The target was a saccharopine dehydrogenase NADP binding domain-containing protein from Hyphomicrobiales.

Target sequence: MSAQLRLLVVGGYGTFGSRTIGLLKDEPRLHIIVAGRSHGKAETFCAAQEAAAVLQPAAFDRAATGRR

Starting antibody Fv, with heavy chain (HC) and light chain (LC) each numbered sequentially: VH: QVQLPESGPRLVKPSETLSLTCSVSGESISHSKVYWTWIRQHPGKGLEWIGNINYRGFPSYSPSLKTRLTISIDTSKNQFYLRLNSATAADTAVYYCARNGLYKAENGIYYLAMDVWGQGTTVTVSS VL: DIVMTQSPLSLPVTPGEPASISCRSSQSLLDGDGNIDLDWYLQKPGQSPQLLIYLLSNRFSGVPDRFSGSGSGTYFTLKISRVEAEDVGVYYCMQDLRSPNTFGQGTKVEIK

This is the structural model for those sequences.
């Protein structure tokens, strides 16, 4: 891959995020960051895809919400 | 049969870098459905997840170790690595590498499981 | 981090008798798909850990049916219906919902 476009998909393993990724995953120039509240769910989702794009799991920083 | 022997120095001096190698045999480390994982076991405590790396070289790190931690992969050597800078006595542990692989249950649900572990290597951080 | 707390930490058993280990999480382990992301591992003496139970209650391949898991979103139980000598070792619960994955402190099962 001589070029990569990085995309962040918030809620990437959820209903709408997964459809968005499904439309994009066959493009090998994409680096898609699949983000959500659960690192484990993001990891499982990324590993389960048949994709030409790079899929990278991520979790949101819990400190930003500050909820106790 | 997949094996994950760990190797590296058994004694590390404080402030020096702890460096370990996991050598994967029996399958290619370039596996899209695997997260290659480091776990450690402290004396008298338990198991602690350190981090993982996928075949593309994208790591995930435990937040408590992140500032000192590098995990890397060399697919040509079928190896992945742990580097932990500024070692302290608290880093004394048995270090395991593990394969965290994707499975599909009979009901169709996907899950990740650490189904293969190395034998473990003891690292002592001491003057 | 999600804190995992096991009880008891030491469990002497008699072969043929049932055994029960509990694990609590500081947060719910229920994911958006309705699964509970709780696994159980066994570390036999001198060995590396091995997976027993995934997603609360599912036995991993080759695990005998005397092992069963159950629980709610924050409280989990591993049961051995009839302990065998080969079941000795340290049992760990682990959550796989949030990074970092975290383990309970372990329950050492040993023959009385």
């Amino acid at each position: 891959m001589s070029a990569q476009l990085r995309l962040l998909v918030v809620g990437g393993y959820g209903t709408f995020g997964s459809r968005t990724i499904g439309l994009l995953k066959d493009e090998p120039r994409l680096h898609i960051i699949v983000a959500g509240r659960s690192h484990g769910k993001a990891e499982t989702f990324c590993a389960a895809q048949e994709a030409a794009a790079v899929l990278q799991p991520a979790a949101f920083d819990r400190a930003a919400t500050g909820r106790r | 049969q997949v094996q994950l022997p760990e190797s590296g120095p058994r004694l590390v001096k404080p402030s020096e870098t702890l460096s370990l190698t996991c050598s994967v045999s029996g399958e290619s480390i370039s596996h899209s459905k695997v997260y290659w994982t480091w776990i450690r076991q402290h004396p008298g405590k338990g198991l602690e997840w350190i981090g993982n790396i996928n075949y593309r070289g994208f790591p995930s790190y435990s937040p408590s170790l992140k500032t000192r931690l590098t995990i890397s992969i060399d697919t040509s050597k079928n190896q992945f690595y742990l580097r932990l800078n500024s070692a302290t006595a608290a880093d004394t542990a048995v270090y395991y590498c593990a394969r965290n692989g994707l499975y599909k249950a009979e009901n169709g649900i996907y899950y990740l499981a650490m189904d293969v572990w190395g034998q473990g290597t003891t690292v002592t951080v001491s003057s | 981090d999600i804190v995992m707390t096991q009880s008891p930490l030491s469990l002497p058993v008699t072969p043929g008798e049932p055994a029960s280990i509990s694990c609590r999480s500081s947060q719910s382990l229920l994911d958006g798909d309705g699964n509970i992301d709780l696994d159980w591992y066994l570390q036999k003496p001198g060995q590396s850990p091995q997976l027993l139970i995934y997603l609360l209650s599912n036995r991993f391949s080759g695990v005998p049916d005397r092992f069963s898991g159950s629980g709610s979103g924050t409280y989990f139980t591993l049961k051995i219906s009839r302990v065998e000598a080969e079941d000795v070792g340290v049992y760990y619960c682990m959550q796989d919902l949030r990074s970092p994955n975290t383990f309970g402190q372990g329950t050492k099962v040993e023959i009385k």

All structures and binding effects described here came from computation, not from experiment.

The first mutant, HC K33->V + HC N54->E, was predicted to bind far worse than the starting design, which remained the reference. In CDR-H1, HC K33 had formed a salt bridge with target E50 and a hydrogen bond to the backbone of target A47, and valine could make neither. HC N54, in CDR-H2, had only grazed target L55. The mutant could not be placed reliably on the target, so the loss of the lysine was a plausible but unproven cause.

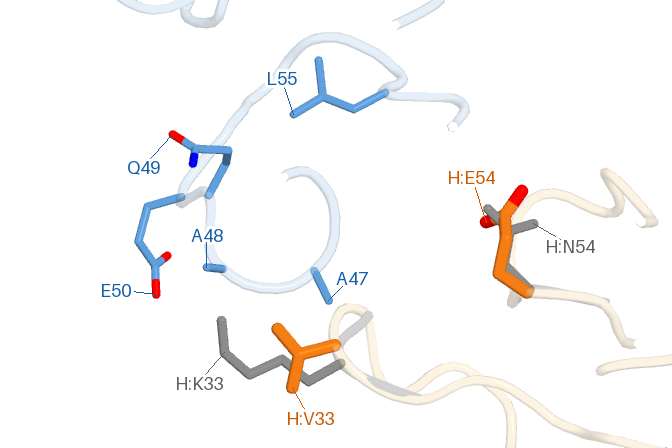
HC K33->V + HC N54->E overlaid on the reference pose near target A47, E50 and L55, with old side chains in gray, new ones in orange and target residues in blue. In every panel, a dashed line is a polar contact in that particular model; the description keeps to bonds found in a majority of the models.

HC K33->R + LC D33->L was computed to be unfavorable. Arginine kept the positive charge, yet it only brushed target A47, A48 and E50 and reproduced neither of the lysine's bonds. In CDR-L1, the leucine gave up the salt bridge from LC D33 to target K41. Either loss could have mattered, and the arginine showed that conserving a charge need not conserve its interactions.

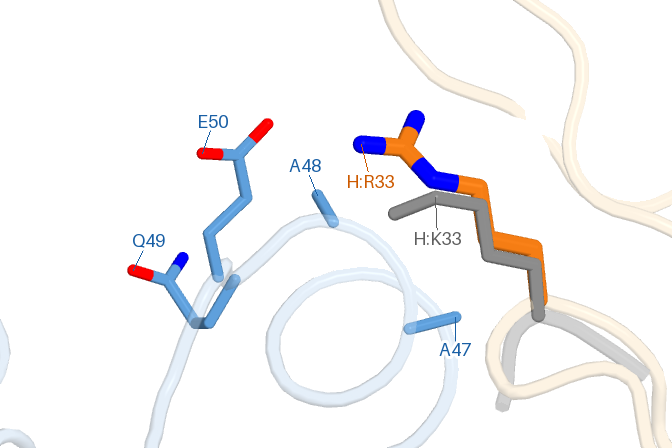
HC K33->R beside target A47, A48, Q49 and E50.

Much weaker binding was predicted for HC F58->Q + HC L112->Q. HC F58, in CDR-H2, had rested against target strand residues H31, V54 and Q56, while HC L112, in CDR-H3, had lain against E43 and T44 of the target helix. No dependable pose emerged with the glutamines. Making both hydrophobic contacts polar may have cost too much packing, though the share of each was unknown.

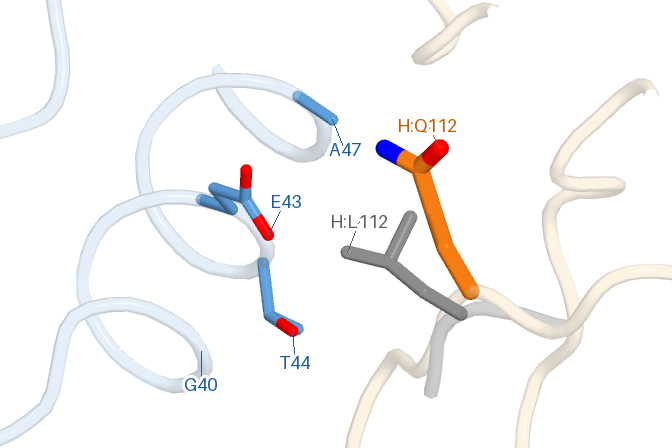
HC L112->Q overlaid on the reference pose near target G40, E43, T44 and A47.

HC F58->Y + LC L97->S left predicted binding essentially unchanged. Tyrosine covered the same target residues as phenylalanine, as might be expected from their shared ring. In CDR-L3, the serine kept the hydrogen bond from its backbone to target S38 but lost the backbone-to-backbone bond with target G40, and neighboring LC R98 let go of target R37. With no net gain, the mutations were not kept.

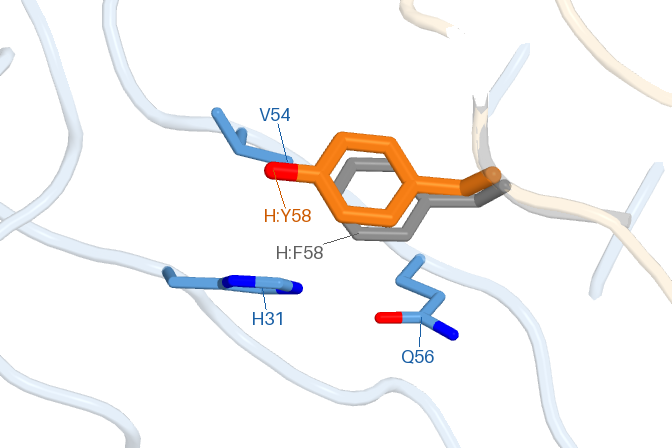
HC F58->Y beside target H31, V54 and Q56.

On its own, HC L112->Y was computed to be strongly unfavorable. The leucine's packing against target E43 and T44 gave way to a complex that could not be modelled with confidence. Tyrosine is larger and more rigid, and like the glutamine tried earlier it carries a polar group. This spot on the helix therefore seemed to suit a medium-sized aliphatic side chain.

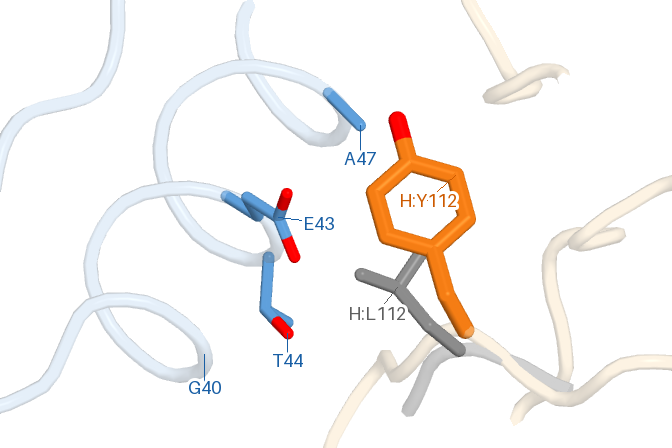
HC L112->Y overlaid on the reference pose near target G40, E43, T44 and A47.

The mutant HC F58->W + LC D31->N was predicted to bind worse. Tryptophan lay against target V54, L55 and Q56, leaving H31. In CDR-L1, the neutral asparagine still touched target K41 but could not keep the aspartate's salt bridge. Elsewhere, HC K33 lost its salt bridge to target E50, and HC Y35 lost its packing on target A47. A like-charge approach between LC D96 and target E43 also disappeared, but this relief apparently did not make up for the losses.

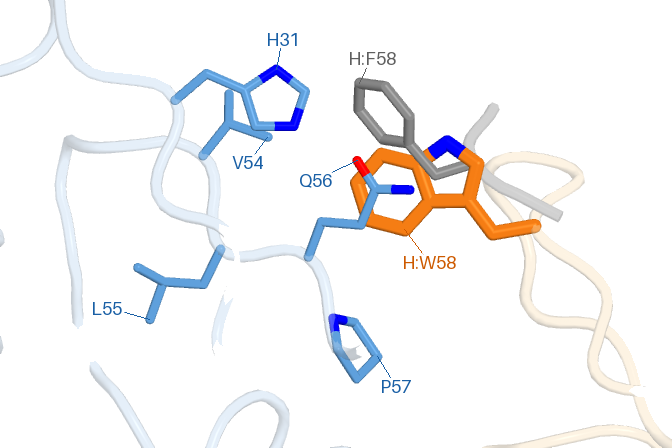
HC F58->W beside target H31, V54, L55, Q56 and P57.

HC N100->D, in CDR-H3, was predicted to weaken binding sharply. The asparagine had made no lasting contact with the target and the mutant had no trustworthy pose, so contacts did not explain the result. The new charge might have disturbed the loop's conformation.

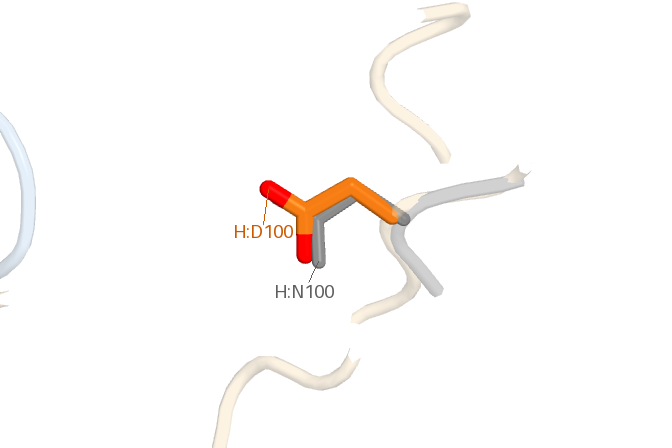
HC N100->D overlaid on the reference pose, with no target residue close enough to be drawn.

With HC F58->M, computed binding stayed about level with the reference. Methionine retained the packing against target V54 and Q56 but not H31, and HC K33 lost its hydrogen bond to the backbone of target A47. This single mutation suggested that HC position 58 did not need an aromatic ring. It offered no advantage and was not retained.

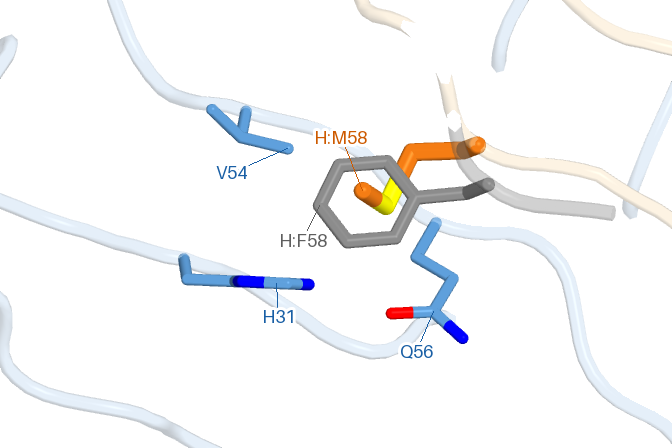
HC F58->M beside target H31, V54 and Q56.

HC Y110->Q + LC D33->E was likewise computed to be roughly neutral. In CDR-H3, the tyrosine had packed against target A48, whereas glutamine only skimmed target T44 and A48. The longer glutamate failed to keep the salt bridge with target K41, but LC D37 formed one instead. A nearby acid may thus have compensated by pairing with the same lysine. The reference stayed as it was.

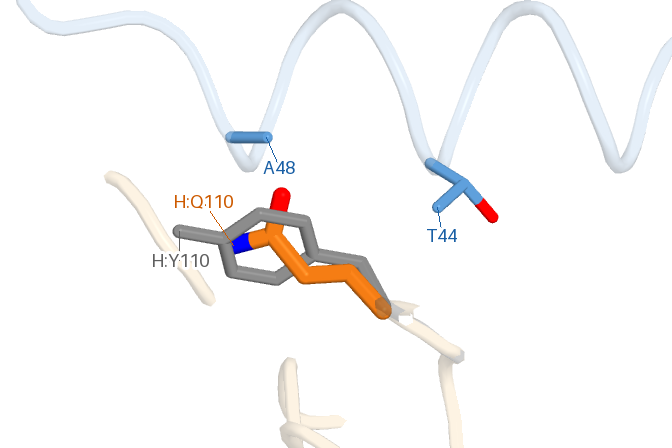
HC Y110->Q beside target T44 and A48.

Predicted binding worsened with HC S32->L. This CDR-H1 serine had made only glancing contact with target A47, and the leucine made no steady contact at all. So small a loss hardly explained the outcome, although a bulkier residue might have unsettled the loop next to HC K33.

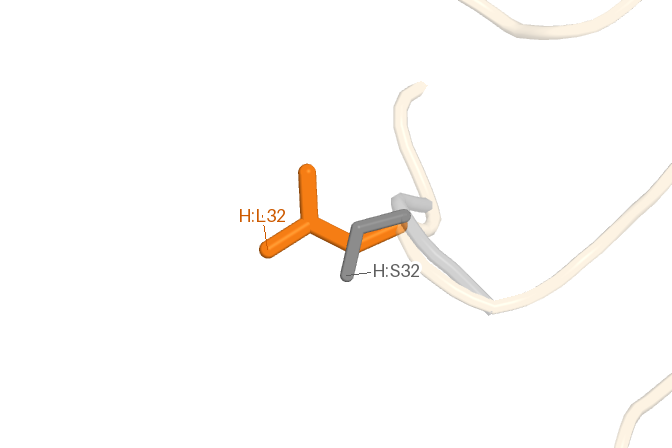
HC S32->L, with no target residue close enough to be drawn.

HC L102->T was computed to be highly unfavorable. From CDR-H3, the leucine had covered target T44, A47 and A48, a helical patch rich in methyl groups. The mutant's placement was too uncertain to assign contacts, but threonine, being shorter and more polar, probably could not cover that patch as well.

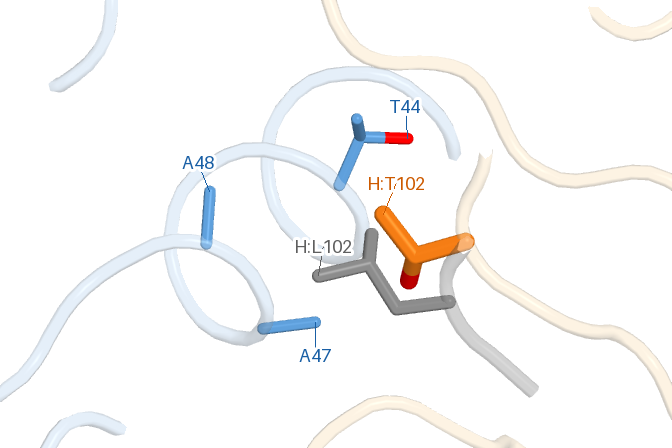
HC L102->T beside target T44, A47 and A48.

HC L102->K + LC S99->T was also predicted to bind far worse. The lysine put a charge where leucine had met the nonpolar patch, and the threonine added a methyl group where LC S99, in CDR-L3, had sat against target H39. Again no reliable pose was found. The effects could not be separated, but the result agreed with a need for a hydrophobic residue at HC position 102.

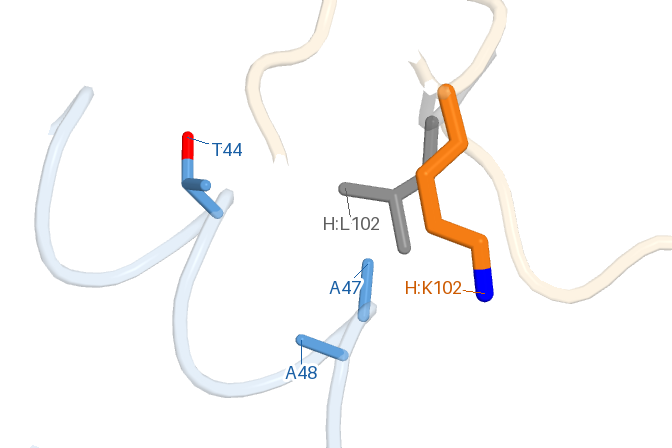
HC L102->K overlaid on the reference pose near target T44, A47 and A48.

LC R98->Y was predicted to bind better and became the new reference. The CDR-L3 arginine had packed against target R37 and hydrogen-bonded to its backbone, but at the price of bringing positive charges together. Tyrosine gave up the hydrogen bond and packed against both target R37 and S38, while LC L97 gained contact with target K41. Removing the repulsion and broadening the packing probably outweighed the lost bond.

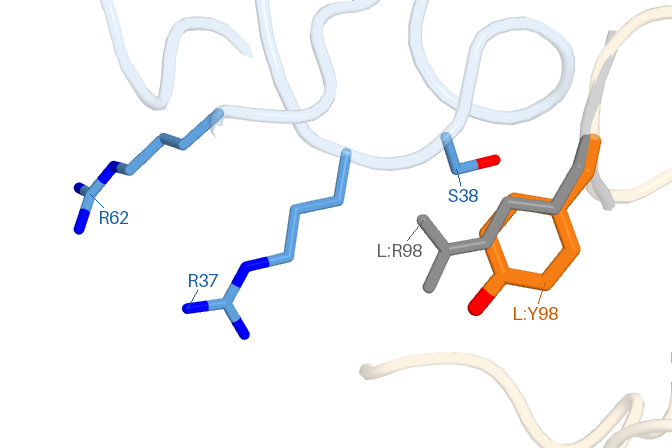
LC R98->Y beside target R37, S38 and R62.

Added to that reference, HC F58->N + LC N101->Y was computed to be favorable, and both mutations were carried forward. The smaller asparagine at HC position 58 touched only target Q56, giving up H31 and V54. In CDR-L3, LC N101 had made no steady contact, but the tyrosine reached the start of the target helix. It hydrogen-bonded to target H39, E43 and the backbone of G40, and packed against G40 and E43. These new contacts were the likelier source of the gain, although neither mutation was tested alone.

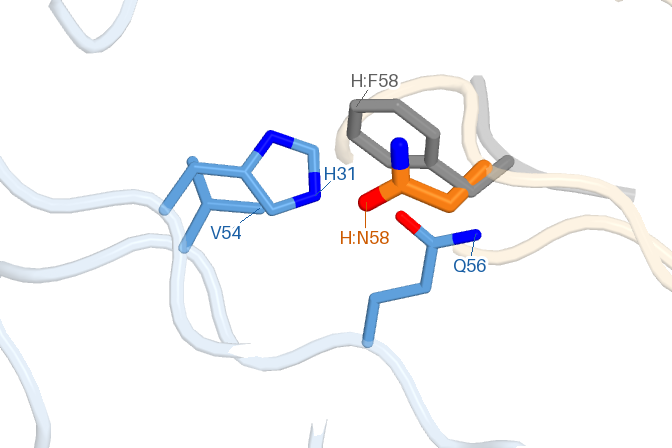
HC F58->N beside target H31, V54 and Q56.

LC L38->V made no appreciable difference to predicted binding and was not adopted. Neither leucine nor valine at this CDR-L1 position had steady contact with the target, consistent with a conservative change outside the interface.

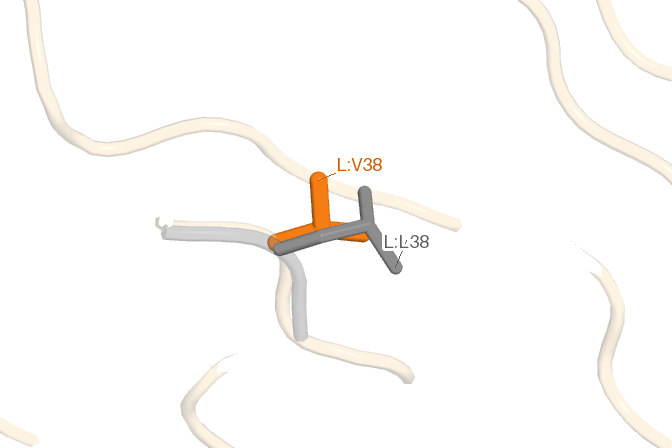
LC L38->V, with no target residue close enough to be drawn.

The best design overall carried HC F58->N + LC R98->Y + LC N101->Y. It was predicted to bind far better than the starting design, with moderate confidence in its modelled interface.

Final sequence: VH: QVQLPESGPRLVKPSETLSLTCSVSGESISHSKVYWTWIRQHPGKGLEWIGNINYRGNPSYSPSLKTRLTISIDTSKNQFYLRLNSATAADTAVYYCARNGLYKAENGIYYLAMDVWGQGTTVTVSS VL: DIVMTQSPLSLPVTPGEPASISCRSSQSLLDGDGNIDLDWYLQKPGQSPQLLIYLLSNRFSGVPDRFSGSGSGTYFTLKISRVEAEDVGVYYCMQDLYSPYTFGQGTKVEIK

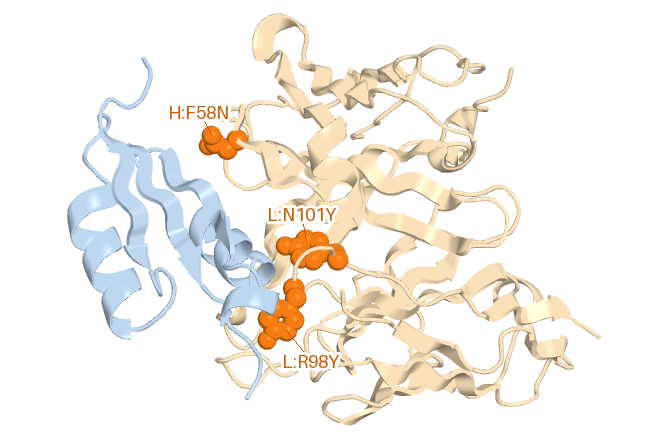
The whole final complex, with the target in pale blue, the antibody in pale orange and the side chains that differ from the start as orange spheres.

Taken together, the predictions favored a binder that gripped the target helix from H39 to A48 and the loop just before it. On the HC, they favored leucine at position 102, against target A47 and A48, and at position 112, against target E43 and T44. HC Y35 and HC N52 supplied hydrogen bonds to target E43 throughout the successive references, though neither was mutated. The best design also kept complementary charges, with HC K33 facing target E50 and LC D31 and LC D33 facing target K41.

In CDR-L3, the predictions favored an uncharged aromatic residue at LC position 98, beside target R37 and S38. They also appeared to favor tyrosine at LC position 101, where it could both pack and hydrogen-bond around target H39, G40 and E43. HC position 58, over the target strands, seemed more permissive. The changes to avoid were polar or charged replacements for the CDR-H3 leucines, a positive charge next to target R37, and probably any uncompensated loss of a salt bridge. The predictions also disfavored aspartate at HC position 100 and leucine at HC position 32, even though those positions had little or no contact with the target.